# Fitting a nanobody to the Phe60–Leu122 surface of a DUF3211 protein

The target is a DUF3211 domain-containing protein from an unclassified Sulfolobus.

Target sequence: MRNRETEYQLFEVINVKPLIVKFSVKDENITLMFYLIPNLVRIEKDQVVSVVSSAIFSVFSDKPRFDDMCDPRKFINKTPIIPEITTIDEGGTEIRVNDKKIIKIKAKITNINVYSDLRDNLGNPCVNVSWIQSINVE

Starting nanobody, numbered sequentially along the chain shown: QVQLQESGGGLVQPGGSLRLSCAASGSISNVPQSGWYRQAPGKQREPVAISTSGGSTAYAEPVKGRFTISRDNAQNKVYLQMNSLKPEDTAVYYCWLLEFLEIKPSWGQGTQVTVSS

Nothing here was measured at the bench: the structures are a model's predictions, and each effect was called from how favorably that model rated the interface.

## CDR1 at position 33

The first mutant changed Gln33 to Leu in the binder's CDR1. It was predicted to destabilize the complex severely, so the starting design remained the incumbent. Gln33 had used its side chain to hydrogen-bond to the backbone of the target's Ser61 and to the target's Asn124. With Leu33, the model could no longer place the binder with confidence, so no replacement contacts can be read. Leucine has no polar group to make those hydrogen bonds, which may account for the loss in this version of the binder.

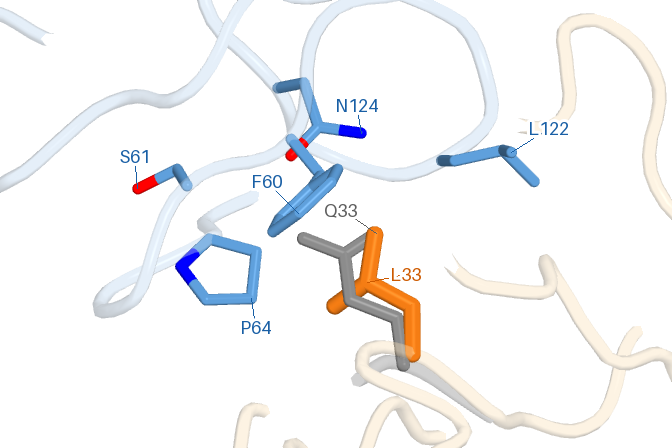
Close-up of Gln33 to Leu laid onto the earlier design's pose, with the old side chain gray, the new one orange and target residues, including Phe60, Ser61 and Asn124, blue. Dashes in these pictures mark polar contacts in a single prediction; the text follows the consensus of the predictions, so the two can differ.

## CDR3 at positions 101 and 100

The next mutant carried Leu101 to Gly in CDR3. It outperformed the incumbent in silico and took its place. Leu101 had packed against the target's Met33, while its backbone hydrogen-bonded to the target's Tyr35. Glycine gave up the packing and kept the backbone hydrogen bond. The contacts show what was lost but not what was gained, so the improvement has no clear explanation; at most, they suggest that the leucine side chain was dispensable.

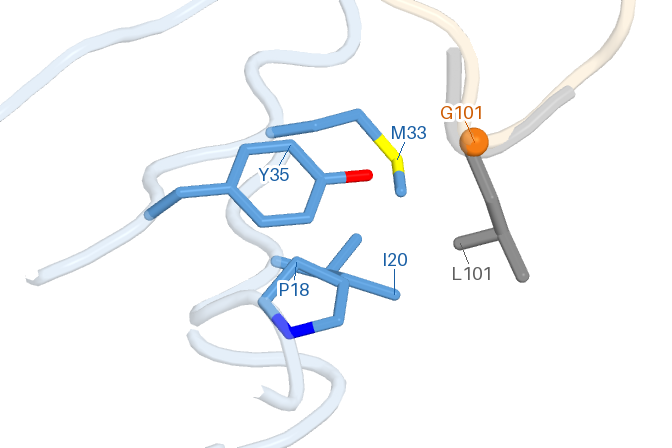
Close-up of Leu101 to Gly, with the target's Pro18, Ile20, Met33 and Tyr35.

One residue earlier in CDR3, the mutation was Phe100 to Trp. This mutant was predicted to stabilize the complex relative to the incumbent, and it was carried forward. Phe100 had packed on the target's Met33; Trp100 packed on Thr31, Met33 and Phe60. Elsewhere, the binder's Leu98 gained packing on the target's Leu122 and its Ile103 on Phe57, while Ser56 lost a hydrogen bond to the backbone of Asp62. The larger aromatic surface of tryptophan probably helped it cover more of the target.

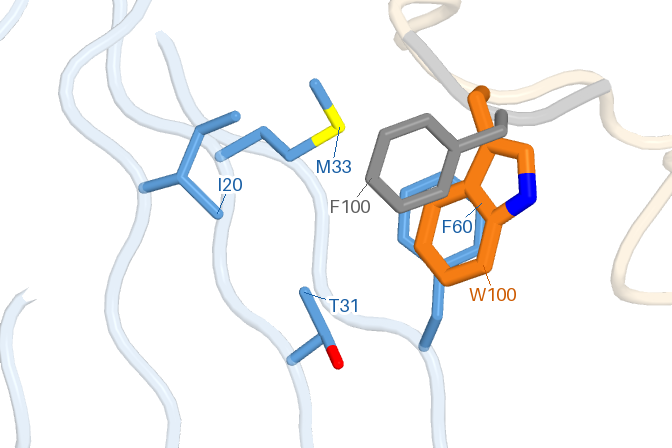
Close-up of Phe100 to Trp, with the target's Ile20, Thr31, Met33 and Phe60.

## CDR2 at position 52 and CDR3 at position 98

Two mutations came together in the following mutant: Thr52 to His in CDR2 and Leu98 to Met in CDR3. The pair outperformed the incumbent in silico and became the new reference. Thr52 had packed on the target's Pro64, and His52 packed on both Asp62 and Pro64. Met98 kept the contacts Leu98 had made with Phe60 and Leu122. Around them, the binder's Ser56 gained packing on the target's Lys63, its Ala58 gained packing on Arg65, and the backbone of Glu102 gained a hydrogen bond to Ser58; Ile103 lost its contact with Phe57. Histidine's larger side chain may explain the added contact at position 52, but the two mutations were never separated, so neither can be credited with the gain.

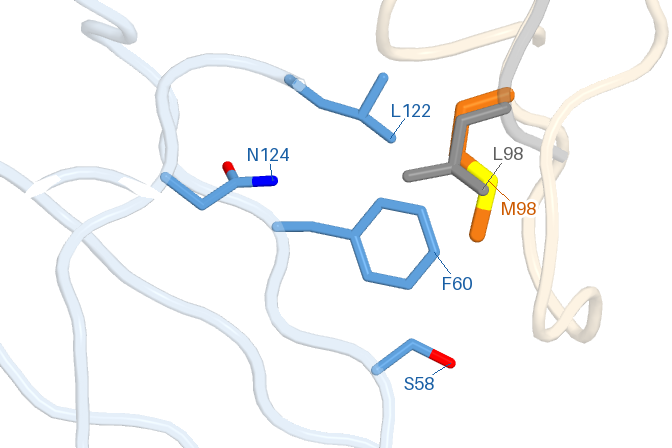
Close-up of Leu98 to Met, with the target's Ser58, Phe60, Leu122 and Asn124.

## CDR3 at positions 99 and 100

At the neighboring CDR3 position, Glu99 was changed to Met. The mutant underperformed in silico, and the incumbent stayed. Glu99 had only a marginal contact with the target's Phe60, and Met99 had the same, so the contacts do not explain the drop.

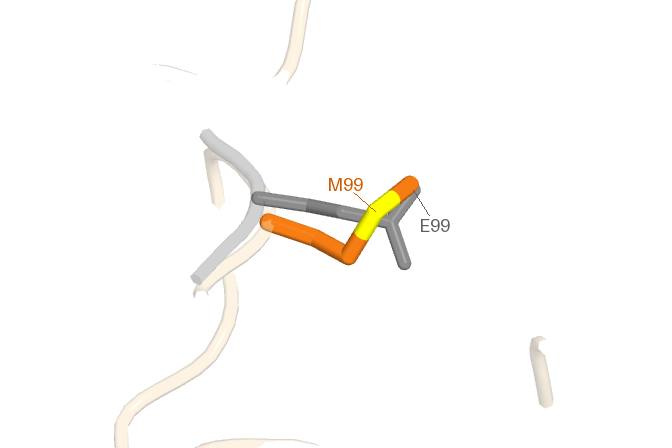
Close-up of Glu99 to Met, with no target residue close enough to be drawn.

The same position was then tested with Glu99 to Arg. This mutant, too, was predicted to destabilize the complex, and the incumbent was kept. Arg99 grazed Phe60 just as Glu99 had. Neither replacement carries glutamate's negative charge, which hints that the charge matters here, although no listed contact shows how.

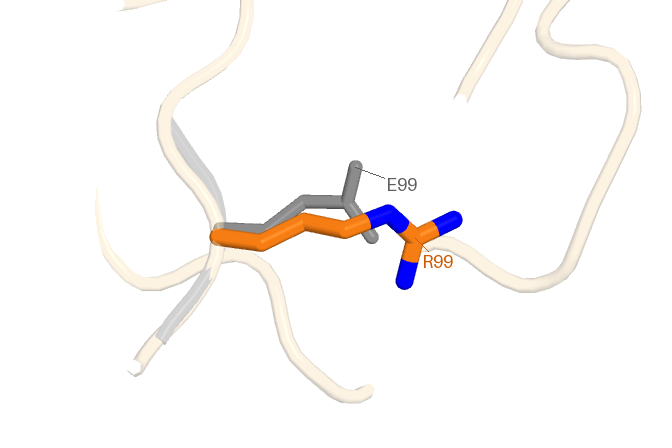
Close-up of Glu99 to Arg, with no target residue close enough to be drawn.

Next came Trp100 to Phe, which restored the original residue at that position in the newer background. The mutant fell short of the incumbent in silico and was dropped. Trp100 had packed on the target's Thr31 and Phe60; Phe100 packed on Met33 and Phe60, losing Thr31. Both side chains are aromatic, so the smaller size of phenylalanine is the likelier reason, in keeping with the earlier swap in the opposite direction.

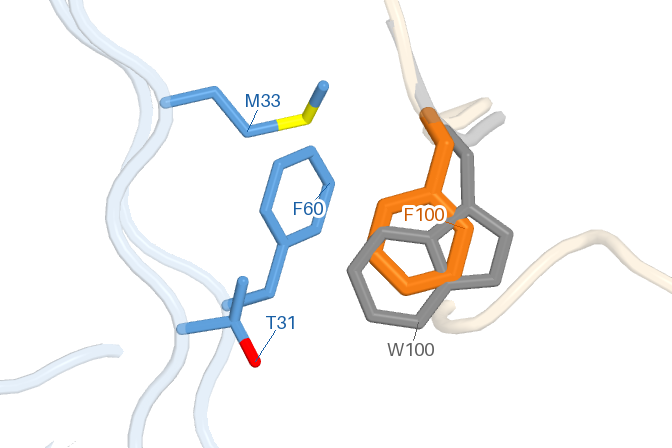
Close-up of Trp100 to Phe, with the target's Thr31, Met33 and Phe60.

## CDR2 over Pro64 and Phe66

Another double mutant combined Ile50 to Asn with His52 to Gln, both in CDR2. It was predicted to be far less stable as a complex, and the incumbent was retained. Ile50 had packed on the target's Pro64 and Phe66, and His52 on Asp62 and Pro64. The mutant gave no reliable placement from which to read new contacts. Putting polar asparagine in place of a nonpolar residue beside Pro64 and Phe66 is a plausible cost, but the pair does not show how much each mutation contributed.

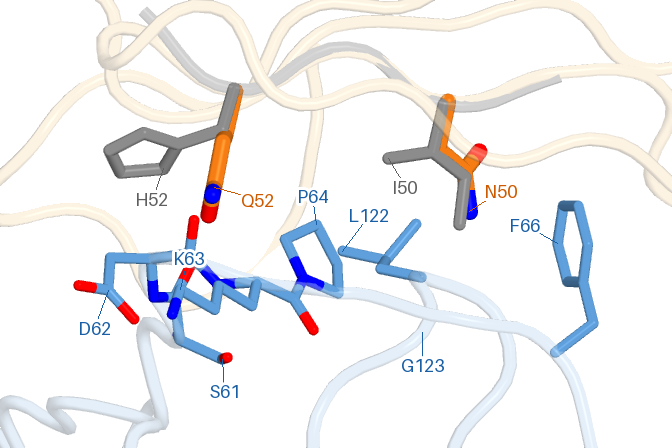
Close-up of Ile50 to Asn and His52 to Gln laid onto the earlier design's pose, with target residues including Asp62, Pro64, Phe66 and Leu122.

## CDR1 at position 33, in the newer background

Gln33 to Asp was the next mutation in CDR1. The mutant underperformed by a wide margin in silico, leaving the incumbent in place. By this stage Gln33 packed on the target's Phe60 as well as hydrogen-bonding to the backbone of Ser61 and to Asn124. The model had no dependable position for the Asp33 version. Aspartate is shorter and negatively charged, a combination that probably suits the nonpolar face of Phe60 poorly.

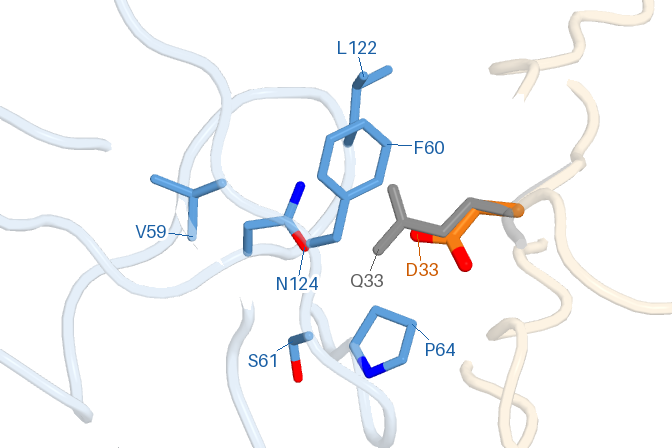
Close-up of Gln33 to Asp laid onto the earlier design's pose, with target residues including Phe60, Ser61, Pro64 and Asn124.

Gln33 to Leu was then tried once more, now in a binder that already carried His52, Met98, Trp100 and Gly101. This time the mutant outperformed the incumbent in silico and replaced it. Leu33 gave up both hydrogen bonds but packed on the target's Phe60 and Pro64. A nonpolar side chain suits those two nonpolar neighbors. The same mutation had failed in the starting design, so its effect depended on the background, though the trials do not reveal which of the other changes mattered.

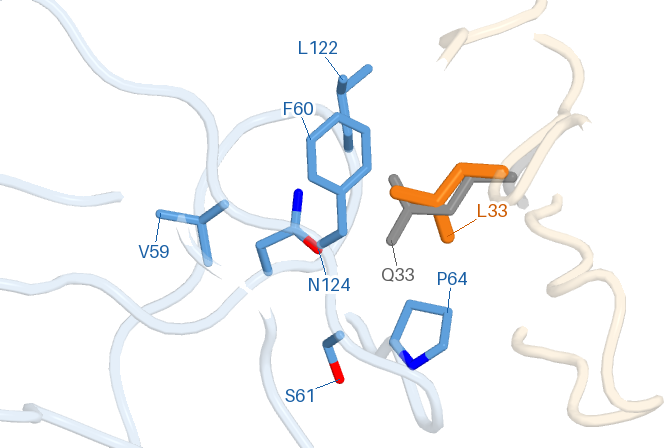
Close-up of Gln33 to Leu, with target residues including Phe60, Ser61, Pro64 and Asn124.

## CDR3 at positions 105 and 103

Pro105 to Lys altered the later part of CDR3. The mutant was predicted to destabilize the complex strongly, and the incumbent stood. Pro105 had packed on the target's Leu122; with Lys105 the predicted arrangement was too uncertain to interpret. A positive charge is a likely poor substitute for a nonpolar side chain against leucine.

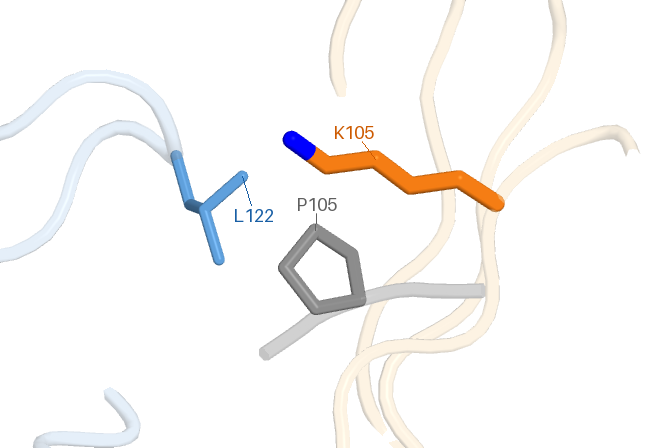
Close-up of Pro105 to Lys laid onto the earlier design's pose, with the target's Leu122.

Ile103 to Pro followed, two residues earlier. It too did much worse than the incumbent in silico and was not kept. Ile103 had packed on the target's Tyr35 and Ile56, and the model lost confidence in the interface once proline replaced it. Proline is also nonpolar, so its smaller side chain may be what failed to fill the space.

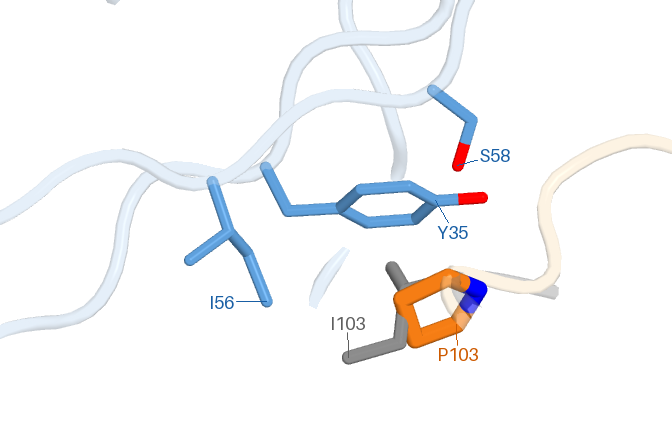
Close-up of Ile103 to Pro laid onto the earlier design's pose, with the target's Tyr35, Ile56 and Ser58.

## CDR1 at position 32 and CDR2 at position 58

The next mutant paired Pro32 to Leu in CDR1 with Ala58 to Asp in CDR2. It was predicted to destabilize the complex by a large margin, so the incumbent was unchanged. Pro32 had packed on the target's Phe60, and Ala58 on Arg65 and Phe66. No trustworthy contacts remained for either new residue. Aspartate could in principle have attracted Arg65, but its charge is a poor match for Phe66; even so, the failure cannot be assigned to one mutation.

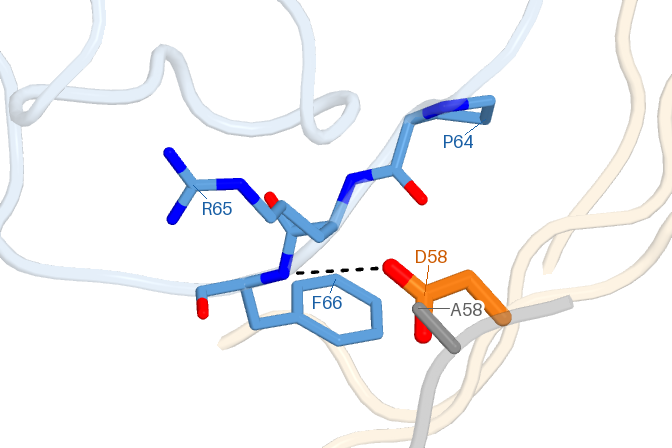
Close-up of Ala58 to Asp, with the target's Pro64, Arg65 and Phe66.

## CDR3 at position 96

Trp96 to Ile was tested at the start of CDR3. The mutant underperformed in silico, and the incumbent was kept. Trp96 had packed on the target's Leu122, whereas Ile96 hardly reached it. Elsewhere, the binder's Leu33 lost Pro64 and its Pro105 lost Leu122. Ile50 gained packing on Leu122, and Ser56 gained a hydrogen bond to the backbone of Asp62, but these did not make up the difference. The smaller, non-aromatic side chain probably covered Leu122 less well.

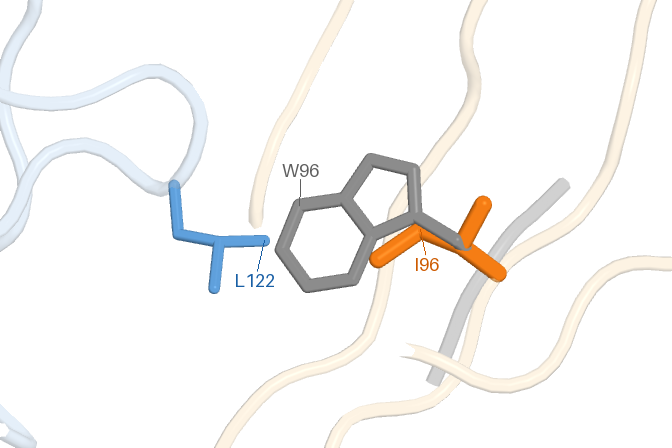
Close-up of Trp96 to Ile, with the target's Leu122.

## CDR1 beside Phe60 and Pro64

Leu33 to Val made a small change to the CDR1 residue. The mutant was predicted to be much worse than the incumbent and was rejected. Leu33 had packed on the target's Phe60 and Pro64, and the model offered no confident placement with Val33. Valine is nonpolar too, but smaller, so reach may matter here as well as polarity.

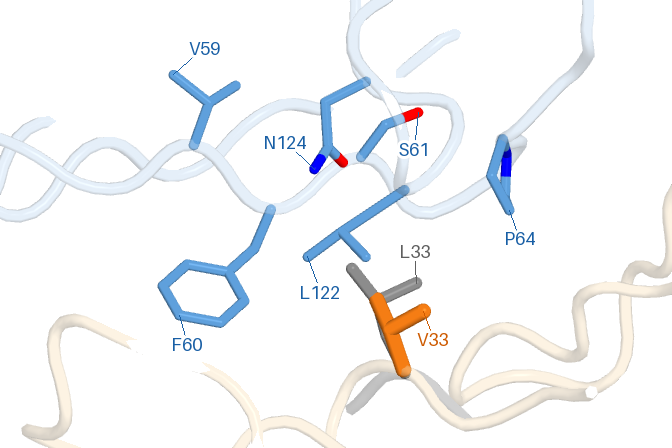
Close-up of Leu33 to Val laid onto the earlier design's pose, with target residues including Phe60, Pro64 and Leu122.

That left the mutant with Leu33, His52, Met98, Trp100 and Gly101 as the overall best, predicted to be far better than the starting design.

Final design: QVQLQESGGGLVQPGGSLRLSCAASGSISNVPLSGWYRQAPGKQREPVAISHSGGSTAYAEPVKGRFTISRDNAQNKVYLQMNSLKPEDTAVYYCWLMEWGEIKPSWGQGTQVTVSS

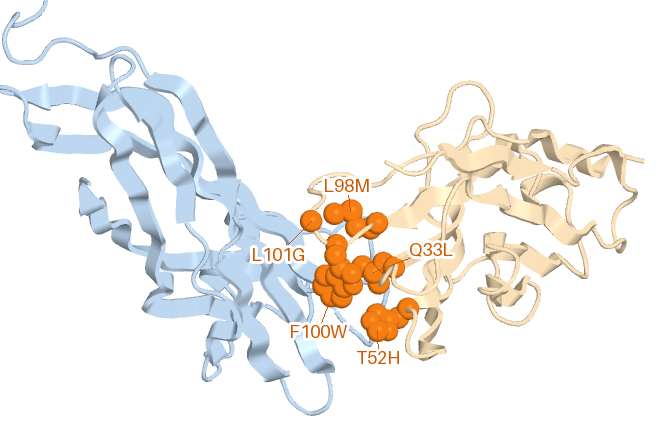
The whole final complex, with the target pale blue, the binder pale orange and the side chains that differ from the start shown as orange spheres.

## What this target wants from a binder

The predictions favor a largely nonpolar binder surface against the target's Phe60, Pro64, Phe66 and Leu122. In CDR3, they favor a large aromatic residue at 100, where Trp beat Phe in both directions, and Trp rather than Ile at 96. They also favor keeping Ile103 against Tyr35 and Ile56, and Pro105 against Leu122, where Lys fared badly. Gly101 is preferred to Leu, with its backbone hydrogen bond to Tyr35 intact, and Glu99 is best left alone, though the contacts explain neither preference fully.

Position 33 in CDR1 calls for a nonpolar side chain of leucine's size, but only in the later background; in the starting design Gln was better. Asp and Val both failed in the backgrounds where they were tried.

Other lessons are less certain because mutations came in pairs. His52 and Met98 were favorable together. Replacing Ile50 and His52 together with polar Asn and Gln was harmful, as was changing Pro32 and Ala58 together. The cautious course is to keep Ile50, Pro32 and Ala58, and to avoid placing charged or undersized side chains against the nonpolar patches.